The target was the protein ApaG.

Target sequence: MSTAVTEGIEVTVRSTFRPERSEPGRFLFSYSVRVVNQGEAPAQLVSRHWIIVDANGEREEVVGDGVVGQQPHLEPGEHFEYTSFCVLKTPHGSMRGTYRMVRDDGQAFDATIAPFPLVVPGSLN

Starting antibody Fv (VH and VL, each numbered sequentially): VH: EVQLVQSGAEVKKPGSSVKVSCKASGGNFRRDVISWVRQAPGQGLEWMGGIIIIWGYANYAQKFQGRVTITADESTSTAYMELSSLRSEDTAVYYCARAREFYLPIDSWGQGTLVTVSS VL: NFMLTQPHSVSESPGKTVTISCTRSSGSIRDNYIYWYQQRPGSAPTTVIYRNDKRASGVPDRFSGSIDSSSNSASLTISGLKTEDEADYYCQSYDIFDIILVFGGGTKLTVL

A model of the two together, with the target as the first chain:
Amino acid sequence: MSTAVTEGIEVTVRSTFRPERSEPGRFLFSYSVRVVNQGEAPAQLVSRHWIIVDANGEREEVVGDGVVGQQPHLEPGEHFEYTSFCVLKTPHGSMRGTYRMVRDDGQAFDATIAPFPLVVPGSLN
Amino acid sequence: EVQLVQSGAEVKKPGSSVKVSCKASGGNFRRDVISWVRQAPGQGLEWMGGIIIIWGYANYAQKFQGRVTITADESTSTAYMELSSLRSEDTAVYYCARAREFYLPIDSWGQGTLVTVSS
Amino acid sequence: NFMLTQPHSVSESPGKTVTISCTRSSGSIRDNYIYWYQQRPGSAPTTVIYRNDKRASGVPDRFSGSIDSSSNSASLTISGLKTEDEADYYCQSYDIFDIILVFGGGTKLTVL
């Protein structure tokens, strides 16, 4: 689990290993994201940038418009939740990144996604 | 724009296997999701499975689990679907279909490959 | 695991409006996008509507999509029907938990 607040935008992520969707060398993790606008002005999530690192130090980056095909516009106090997944070649690694947020006046900023672990239970000894 | 070109029609005997290819051009194959969808004569579209190429991760519809294998070769920008233990009910047109990401629409379809299973 | 249910066929006269329904059996349609595909005889399918209500490039304005959370259903609406609209139409959605793709059974549109 990770949480961070950037310019009133709180991003919380929880990850879960999916053993029923995994096999040796392909470890699937789901992650659930909650984005809350704790600020006083609206903001729209327009794009994402993920940095994914496995136990071998191999890095993959994912950049794309929106999240799960959406660009949620959050009024003050509103939230958006979604679930997605990634696959590692190793039984542990980490994810981190940013969401590009845009205010109604055109101001943009990157909301931080604080690093969170991806771990098969019992793989860290 | 991405274009998908599939291998040609095949006639197979019951109990054999077929491997259909799908060559992509005009995009970034590593970032693609390739699905395989079949259509038996007079029937609807049936998703068989797909591969998320960046993860090397294939998943299958339960009906086909154990009989279908979906793979991709990044060096040739080609996806493959192999269906084993063929029966007459597997006679269908097999399509490959591409999306940029799992949640995004299918935005390109191959021309289809007719597989006929008969003795 | 869920199903998408469509009527087997619909028909209407040229110039009129038709609506094709797609009902999701479980999980909220509000949380899961619906996509629509057109397939003419002898051809591969093509995308018509994505993300519930967005037209694919080159699709005429007379095609529109919508969802209704109360009935957990989506609709493809075709106004000003033309004979060239005669085709099979499929709705489709995803399942994040099983990482699968689900098609509806398809609807044959006849323009009389």
């Amino acid at each position: 689990m990770s949480t961070a607040v950037t310019e009133g935008i709180e991003v919380t992520v929880r990850s879960t290993f999916r053993p029923e969707r995994s096999e040796p060398g392909r470890f699937l993790f789901s992650y659930s994201v909650r984005v809350v606008n704790q600020g006083e002005a609206p903001a729209q999530l327009v794009s994402r940038h993920w940095i994914i690192v496995d136990a071998n130090g191999e890095r993959e980056e994912v950049v794309g418009d929106g999240v799960v095909g959406q660009q949620p516009h959050l009024e003050p106090g509103e939230h958006f939740e979604y679930t997605s997944f990634c696959v590692l070649k190793t039984p542990h690694g980490s994810m981190r990144g940013t969401y590009r947020m845009v205010r109604d006046d055109g101001q943009a900023f990157d909301a931080t996604i604080a690093p969170f672990p991806l771990v098969v239970p019992g793989s860290l000894n | 724009e991405v274009q998908l070109v599939q291998s040609g029609a095949e006639v197979k005997k019951p109990g054999s296997s077929v491997k259909v290819s799908c060559k992509a051009s005009g995009g970034n194959f590593r970032r693609d999701v390739i699905s395989w969808v079949r259509q038996a004569p007079g029937q609807g579209l049936e998703w068989m499975g797909g591969i998320i190429i960046i993860w090397g991760y294939a998943n299958y519809a339960q009906k086909f689990q154990g009989r279908v294998t979906i793979t991709a070769d990044e060096s040739t920008s080609t996806a493959y679907m192999e269906l084993s233990s063929l029966r007459s009910e597997d006679t269908a047109v097999y399509y490959c279909a591409r999306a940029r990401e799992f949640y995004l629409p299918i935005d390109s379809w191959g021309q289809g490959t007719l597989v006929t299973v008969s003795s | 695991n869920f199903m998408l249910t469509q009527p087997h066929s619909v028909s209407e006269s040229p110039g009129k409006t038709v609506t094709i329904s797609c009902t999701r059996s479980s999980g909220s349609i509000r949380d899961n996008y619906i996509y629509w595909y057109q397939q003419r005889p002898g051809s591969a399918p093509t995308t018509v509507i994505y993300r519930n209500d967005k037209r694919a490039s080159g699709v005429p304005d007379r095609f529109s999509g919508s969802i209704d959370s109360s009935s957990n259903s989506a609709s493809l609406t075709i106004s000003g029907l033309k004979t060239e609209d005669e085709a099979d139409y499929y709705c489709q959605s995803y399942d994040i938990f099983d990482i699968i793709l689900v098609f509806g059974g398809g609807t044959k549109l006849t323009v009389l």

All structures and binding effects described here were computed, not measured.

## Round 1

VL Tyr33Ile replaced a ring that lay against target Gly69 and Gln70 and hydrogen-bonded to the Gly69 backbone. VL Phe97Ala changed a residue whose backbone bonded to target Arg18. Predicted binding after these edits was better than that of the starting design, and both were kept. VL Ile33 preserved the packing without the hydrogen bond, and VL Ala97 still held Arg18. VL Asp98 added a backbone bond to target Arg21, which may have helped.

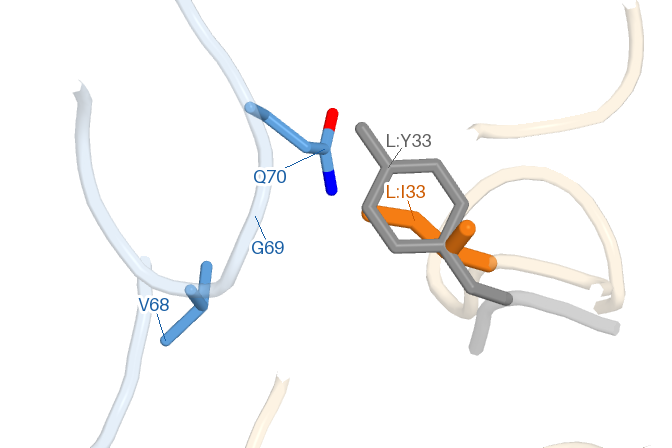
VL Tyr33Ile beside target Val68, Gly69 and Gln70, with the old side chain gray, the new one orange and target residues blue. Only one of the repeated predictions is pictured each time, with dashes for its possible hydrogen bonds; the text follows the consensus of the predictions, so the two can differ.

## Round 2

VH Trp55Tyr altered a contact with target Cys86 and Val87, and VH Glu101Ser a salt bridge to target Arg48. When introduced, the edits impaired predicted binding and were dropped. VH Tyr55 traded Cys86 for target Phe85, and VH Ser101 found no steady partner. Two neighboring contacts with target Glu60 also vanished, suggesting a wider disturbance.

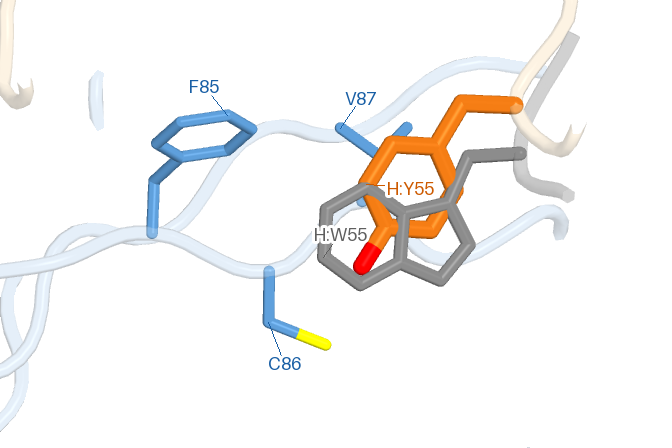
VH Trp55Tyr beside target Phe85, Cys86 and Val87.

## Round 3

VH Ile54Arg changed a residue resting on target Glu60, while VL Ala97Phe restored the original residue at target Arg18. Once edited, the binder was predicted to grip more tightly than the best design so far, and replaced it. VH Arg54 formed a salt bridge with Glu60, touched target Val62 and bonded to the target's Glu61 backbone. Since the Arg18 bond was unchanged, pairing the acid with a base was the likelier cause.

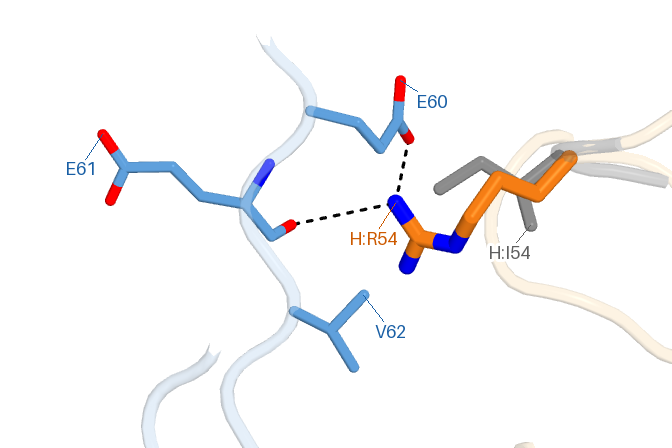
VH Ile54Arg beside target Glu60, Glu61 and Val62.

## Round 4

VH Trp55Ile replaced the ring now covering target Phe85, Cys86 and Val87, and VL Ile96Asn a residue grazing target Thr83. The computed verdict was reduced binding, and neither was kept. VL Asn96 remained peripheral, but VH Ile55 reached only Val87, probably being too small to span the patch.

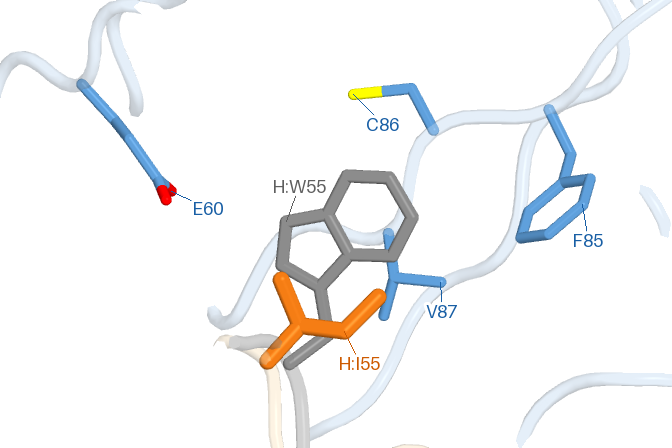
VH Trp55Ile beside target Glu60, Phe85, Cys86 and Val87.

## Round 5

VH Gly56Asp and VL Phe97Glu changed residues whose backbones bonded to target Arg26 and Arg18, respectively. With these edits, predicted affinity rose, and both were carried forward. The backbone bonds survived, and VH Asp56 added a salt bridge to Arg26. Negative charge plausibly suited this arginine-rich region.

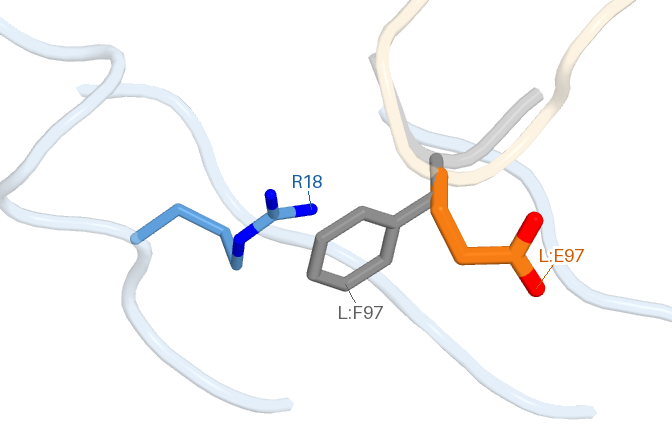
VL Phe97Glu beside target Arg18.

## Round 6

VL Glu97Tyr changed the residue bonded to target Arg18, and VL Ile99Met one touching target Leu28 and Phe85. Modelled binding was on par with that of the best design so far, which stood. VL Tyr97 added packing against Arg18 and VL Met99 against target Arg21, perhaps offset by contacts lost elsewhere.

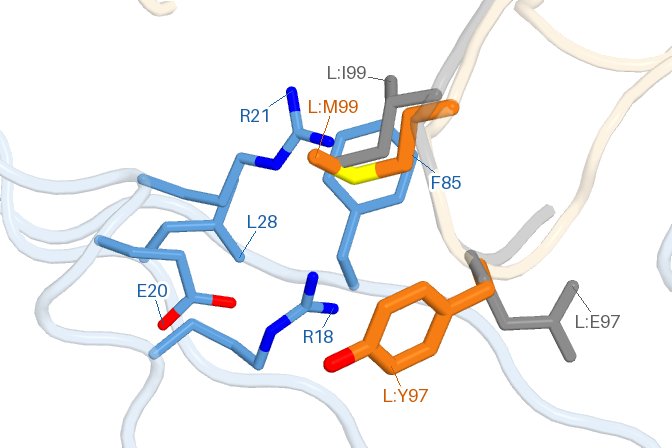
VL Glu97Tyr and Ile99Met beside target Arg18, Arg21, Leu28 and Phe85.

## Round 7

VH Trp55Ser removed the ring on target Phe85 to Val87, and VH Asp56Gln the acid paired with target Arg26. When introduced, they impaired computed binding and were discarded. Both backbones bonded to Arg26, but the salt bridge disappeared and VH Ser55 covered only Val87. Either loss could have been responsible.

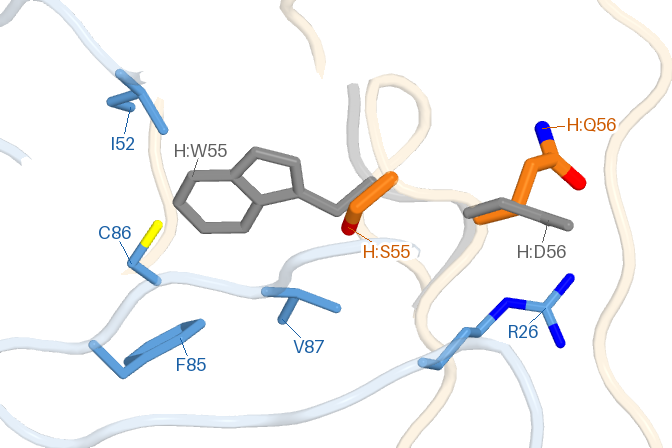
VH Trp55Ser and Asp56Gln beside target Arg26 and Phe85 to Val87.

## Round 8

VH Glu101Gln neutralized the partner of target Arg48, and VL Ile99Tyr enlarged the residue on target Leu28 and Phe85. The edited binder was expected to grip more loosely than the best design so far and was set aside. VH Gln101 only brushed Arg48, VL Tyr99 lost Leu28, and VH Arg30 released target Glu60. The contacts did not reveal which change mattered.

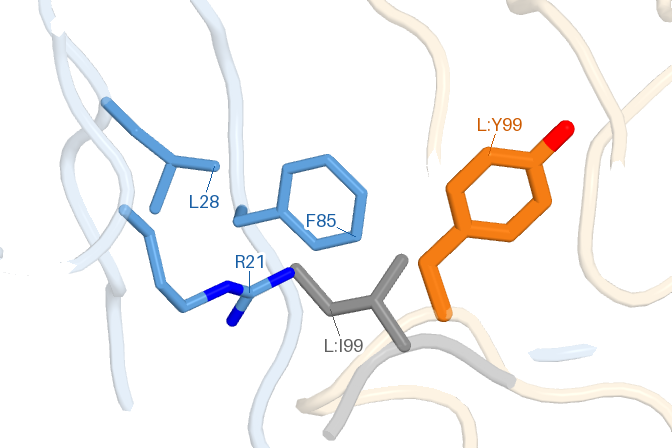
VL Ile99Tyr beside target Arg21, Leu28 and Phe85.

## Round 9

VH Arg54Asn and VL Asp98Trp replaced salt-bridge partners of target Glu60 and Arg21, respectively. The predicted verdict was reduced binding, so both were dropped. The new residues hydrogen-bonded to the same partners, and VL Trp98 leaned on Arg21, but neutral contacts apparently could not replace the charge pairs.

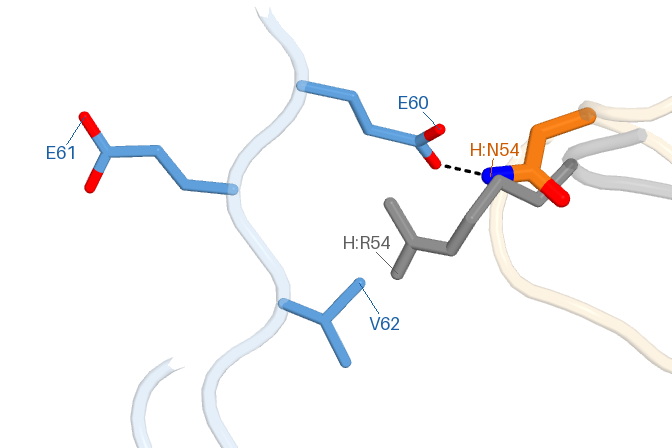
VH Arg54Asn beside target Glu60, Glu61 and Val62.

## Round 10

VH Trp55Glu changed the residue on target Phe85 to Val87, and VL Ile33Trp the one on target Gly69 and Gln70. With this pair, predicted affinity fell sharply, and neither was kept. VL Trp33 additionally reached target Val68, whereas VH Glu55 lost Phe85 and Cys86. An acid probably suited that nonpolar patch poorly.

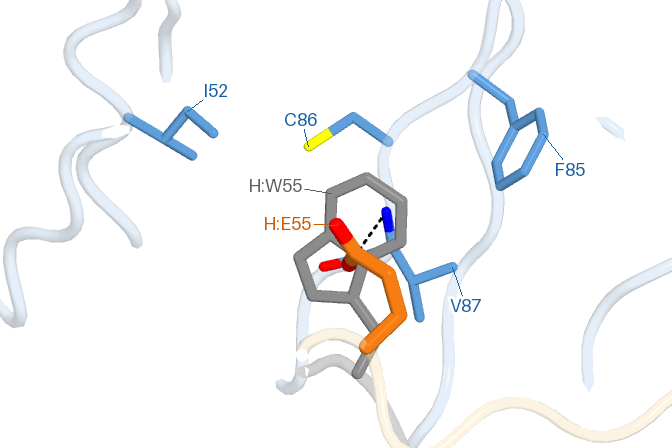
VH Trp55Glu beside target Ile52 and Phe85 to Val87.

## Round 11

VH Trp55Phe changed the ring on target Phe85 to Val87. VL Arg51Gln replaced a residue hydrogen-bonded to target Gln71 and the Gly69 backbone. Computed binding roughly matched that of the best design so far, which remained in place. VL Gln51 held Gly69 but lost Gln71. VH Phe55 covered the whole patch, suggesting that a smaller nonpolar ring sufficed.

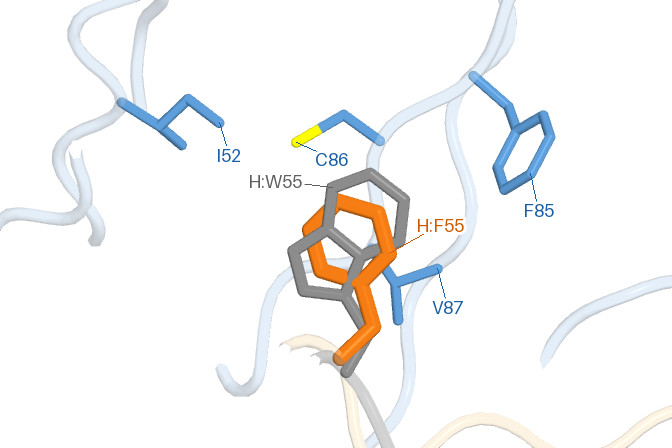
VH Trp55Phe beside target Ile52 and Phe85 to Val87.

## Round 12

VH Trp55Tyr, on the same target patch, accompanied VH Glu101Trp, at the salt bridge to target Arg48. When introduced, they greatly impaired predicted binding and were rejected. VH Tyr55 touched only target Val87, and VH Trp101 scarcely met Arg48. Losing packing and charge pairing together probably explained the large drop.

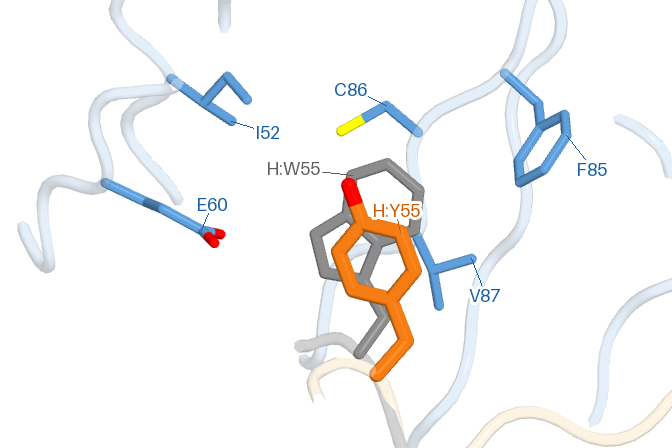
VH Trp55Tyr beside target Ile52, Glu60 and Phe85 to Val87.

## Round 13

VH Trp55Met replaced the ring on target Phe85 to Val87. VH Tyr57Glu replaced one touching target Leu28 and Val87 and bonding to the Arg21 backbone. Once edited, the binder was predicted to grip more loosely, so neither edit was adopted. VH Met55 still covered the patch. VH Glu57 paired with target Arg21 and Arg26, but VL Asp98 and VH Asp56 lost those same salt bridges, suggesting that the acids competed.

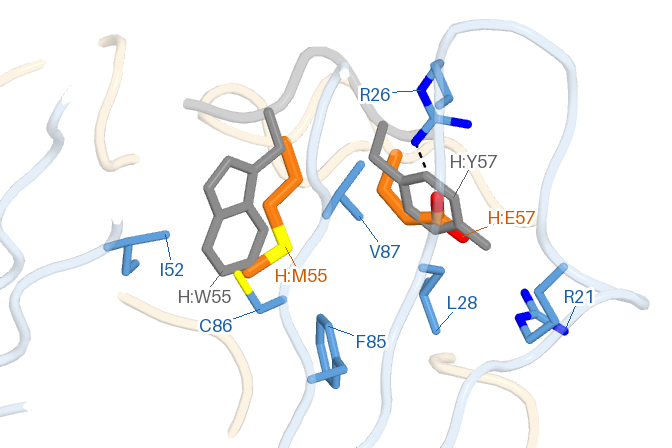
VH Trp55Met and Tyr57Glu beside target Arg21, Arg26, Leu28 and Phe85 to Val87.

## Round 14

VH Arg30Tyr replaced a salt-bridge partner of target Glu60, and VL Ile99Trp the residue on target Leu28 and Phe85. The computed verdict was essentially unchanged binding, and neither was kept. VH Tyr30 made no lasting contact, but VH Arg31 took over Glu60, perhaps compensating. VL Trp99 lost Leu28 and VH Glu101 its bridge to target Arg48, so neither contact appeared indispensable.

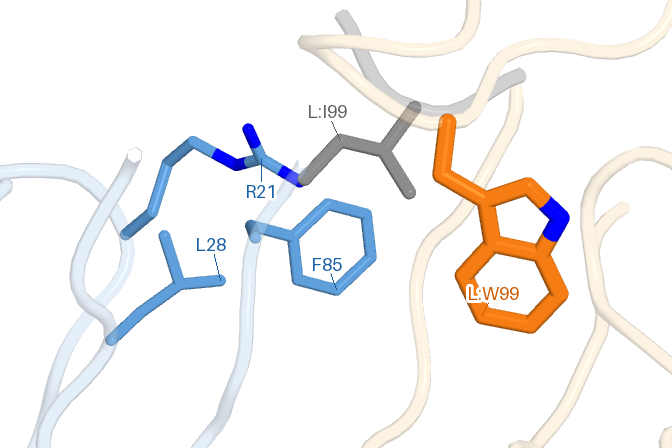
VL Ile99Trp beside target Arg21, Leu28 and Phe85.

## Round 15

VH Tyr103Asp changed a residue touching target Val68 and bonding to the Thr83 backbone, and VL Glu97Ala the one bonded to target Arg18. With these edits, predicted affinity stayed about level, and neither was retained. VH Asp103 bonded to the Val68 backbone instead, possibly an even trade, while VL Ala97 preserved the Arg18 bond.

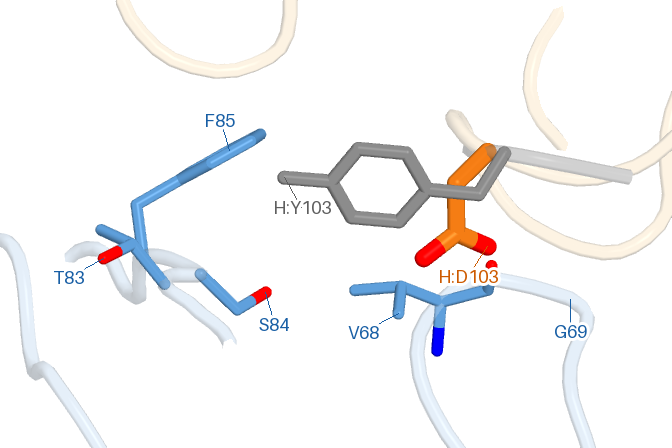
VH Tyr103Asp beside target Val68, Gly69 and Thr83 to Phe85.

## Round 16

VH Asp56Gly removed the acid paired with target Arg26, and VH Tyr57Leu the ring contacting target Arg21, Leu28 and Val87. Modelled binding was worse than that of the best design so far, which stood. VH Leu57 maintained nonpolar packing, so the lost Arg26 salt bridge and Arg21 hydrogen bond were plausible causes.

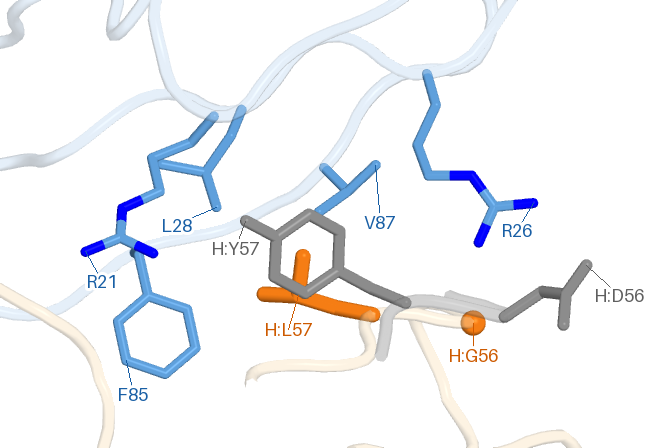
VH Asp56Gly and Tyr57Leu beside target Arg21, Arg26, Leu28, Phe85 and Val87.

## Round 17

VH Arg54Asn and VH Trp55Val replaced residues spanning target Glu60 to Val62 and Phe85 to Val87, respectively. When introduced, they severely impaired predicted binding and were discarded. VH Asn54 only grazed target Glu60 and Lys89, and VH Val55 reached only Val87. Shortening both neighbors probably loosened two anchors at once.

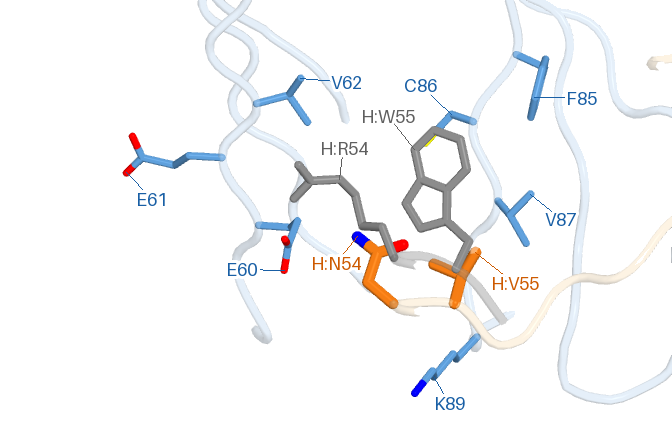
VH Arg54Asn and Trp55Val beside target Glu60 to Val62 and Phe85 to Val87.

## What the predictions favored

The best design overall carried VH Ile54Arg, VH Gly56Asp, VL Tyr33Ile and VL Phe97Glu. Its interface was modelled with confidence, and its predicted binding was far better than the starting design's.

Final sequence: VH: EVQLVQSGAEVKKPGSSVKVSCKASGGNFRRDVISWVRQAPGQGLEWMGGIIIRWDYANYAQKFQGRVTITADESTSTAYMELSSLRSEDTAVYYCARAREFYLPIDSWGQGTLVTVSS VL: NFMLTQPHSVSESPGKTVTISCTRSSGSIRDNIIYWYQQRPGSAPTTVIYRNDKRASGVPDRFSGSIDSSSNSASLTISGLKTEDEADYYCQSYDIEDIILVFGGGTKLTVL

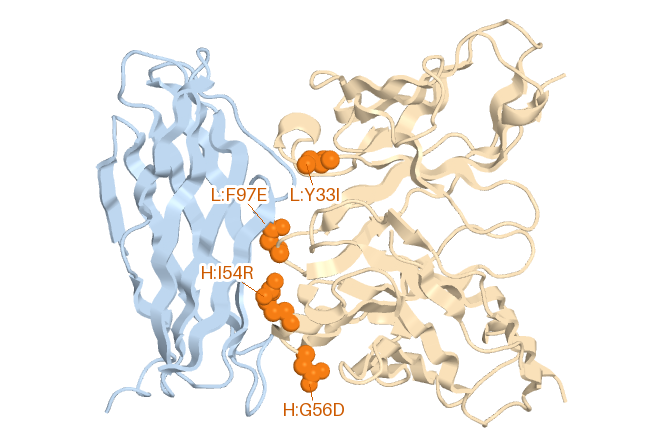
The final complex, with the target pale blue, the binder pale orange and side chains differing from the start as orange spheres.

Because edits came in pairs, individual roles remained inferences. The predictions favored a nonpolar center flanked by matched charges. At the center, tryptophan or phenylalanine at VH 55 covered target Phe85 to Val87, supported by VH Tyr57 and a hydrophobic residue at VL 99 near target Leu28. Around it, VH Arg54 paired with target Glu60, VH Asp56 with target Arg26, VL Asp98 with target Arg21 and, less certainly needed, VH Glu101 with target Arg48. Isoleucine suited VL 33, while VL 97, bonding through its backbone, tolerated varied side chains.

The predictions argued against small, branched or acidic residues at VH 55, and neither tyrosine nor methionine fared well there in the pairs tried. They also disfavored neutralizing the charges at VH 54, 56 and 101 or VL 98, and adding an acid at VH 57, where the nearby target arginines already had partners.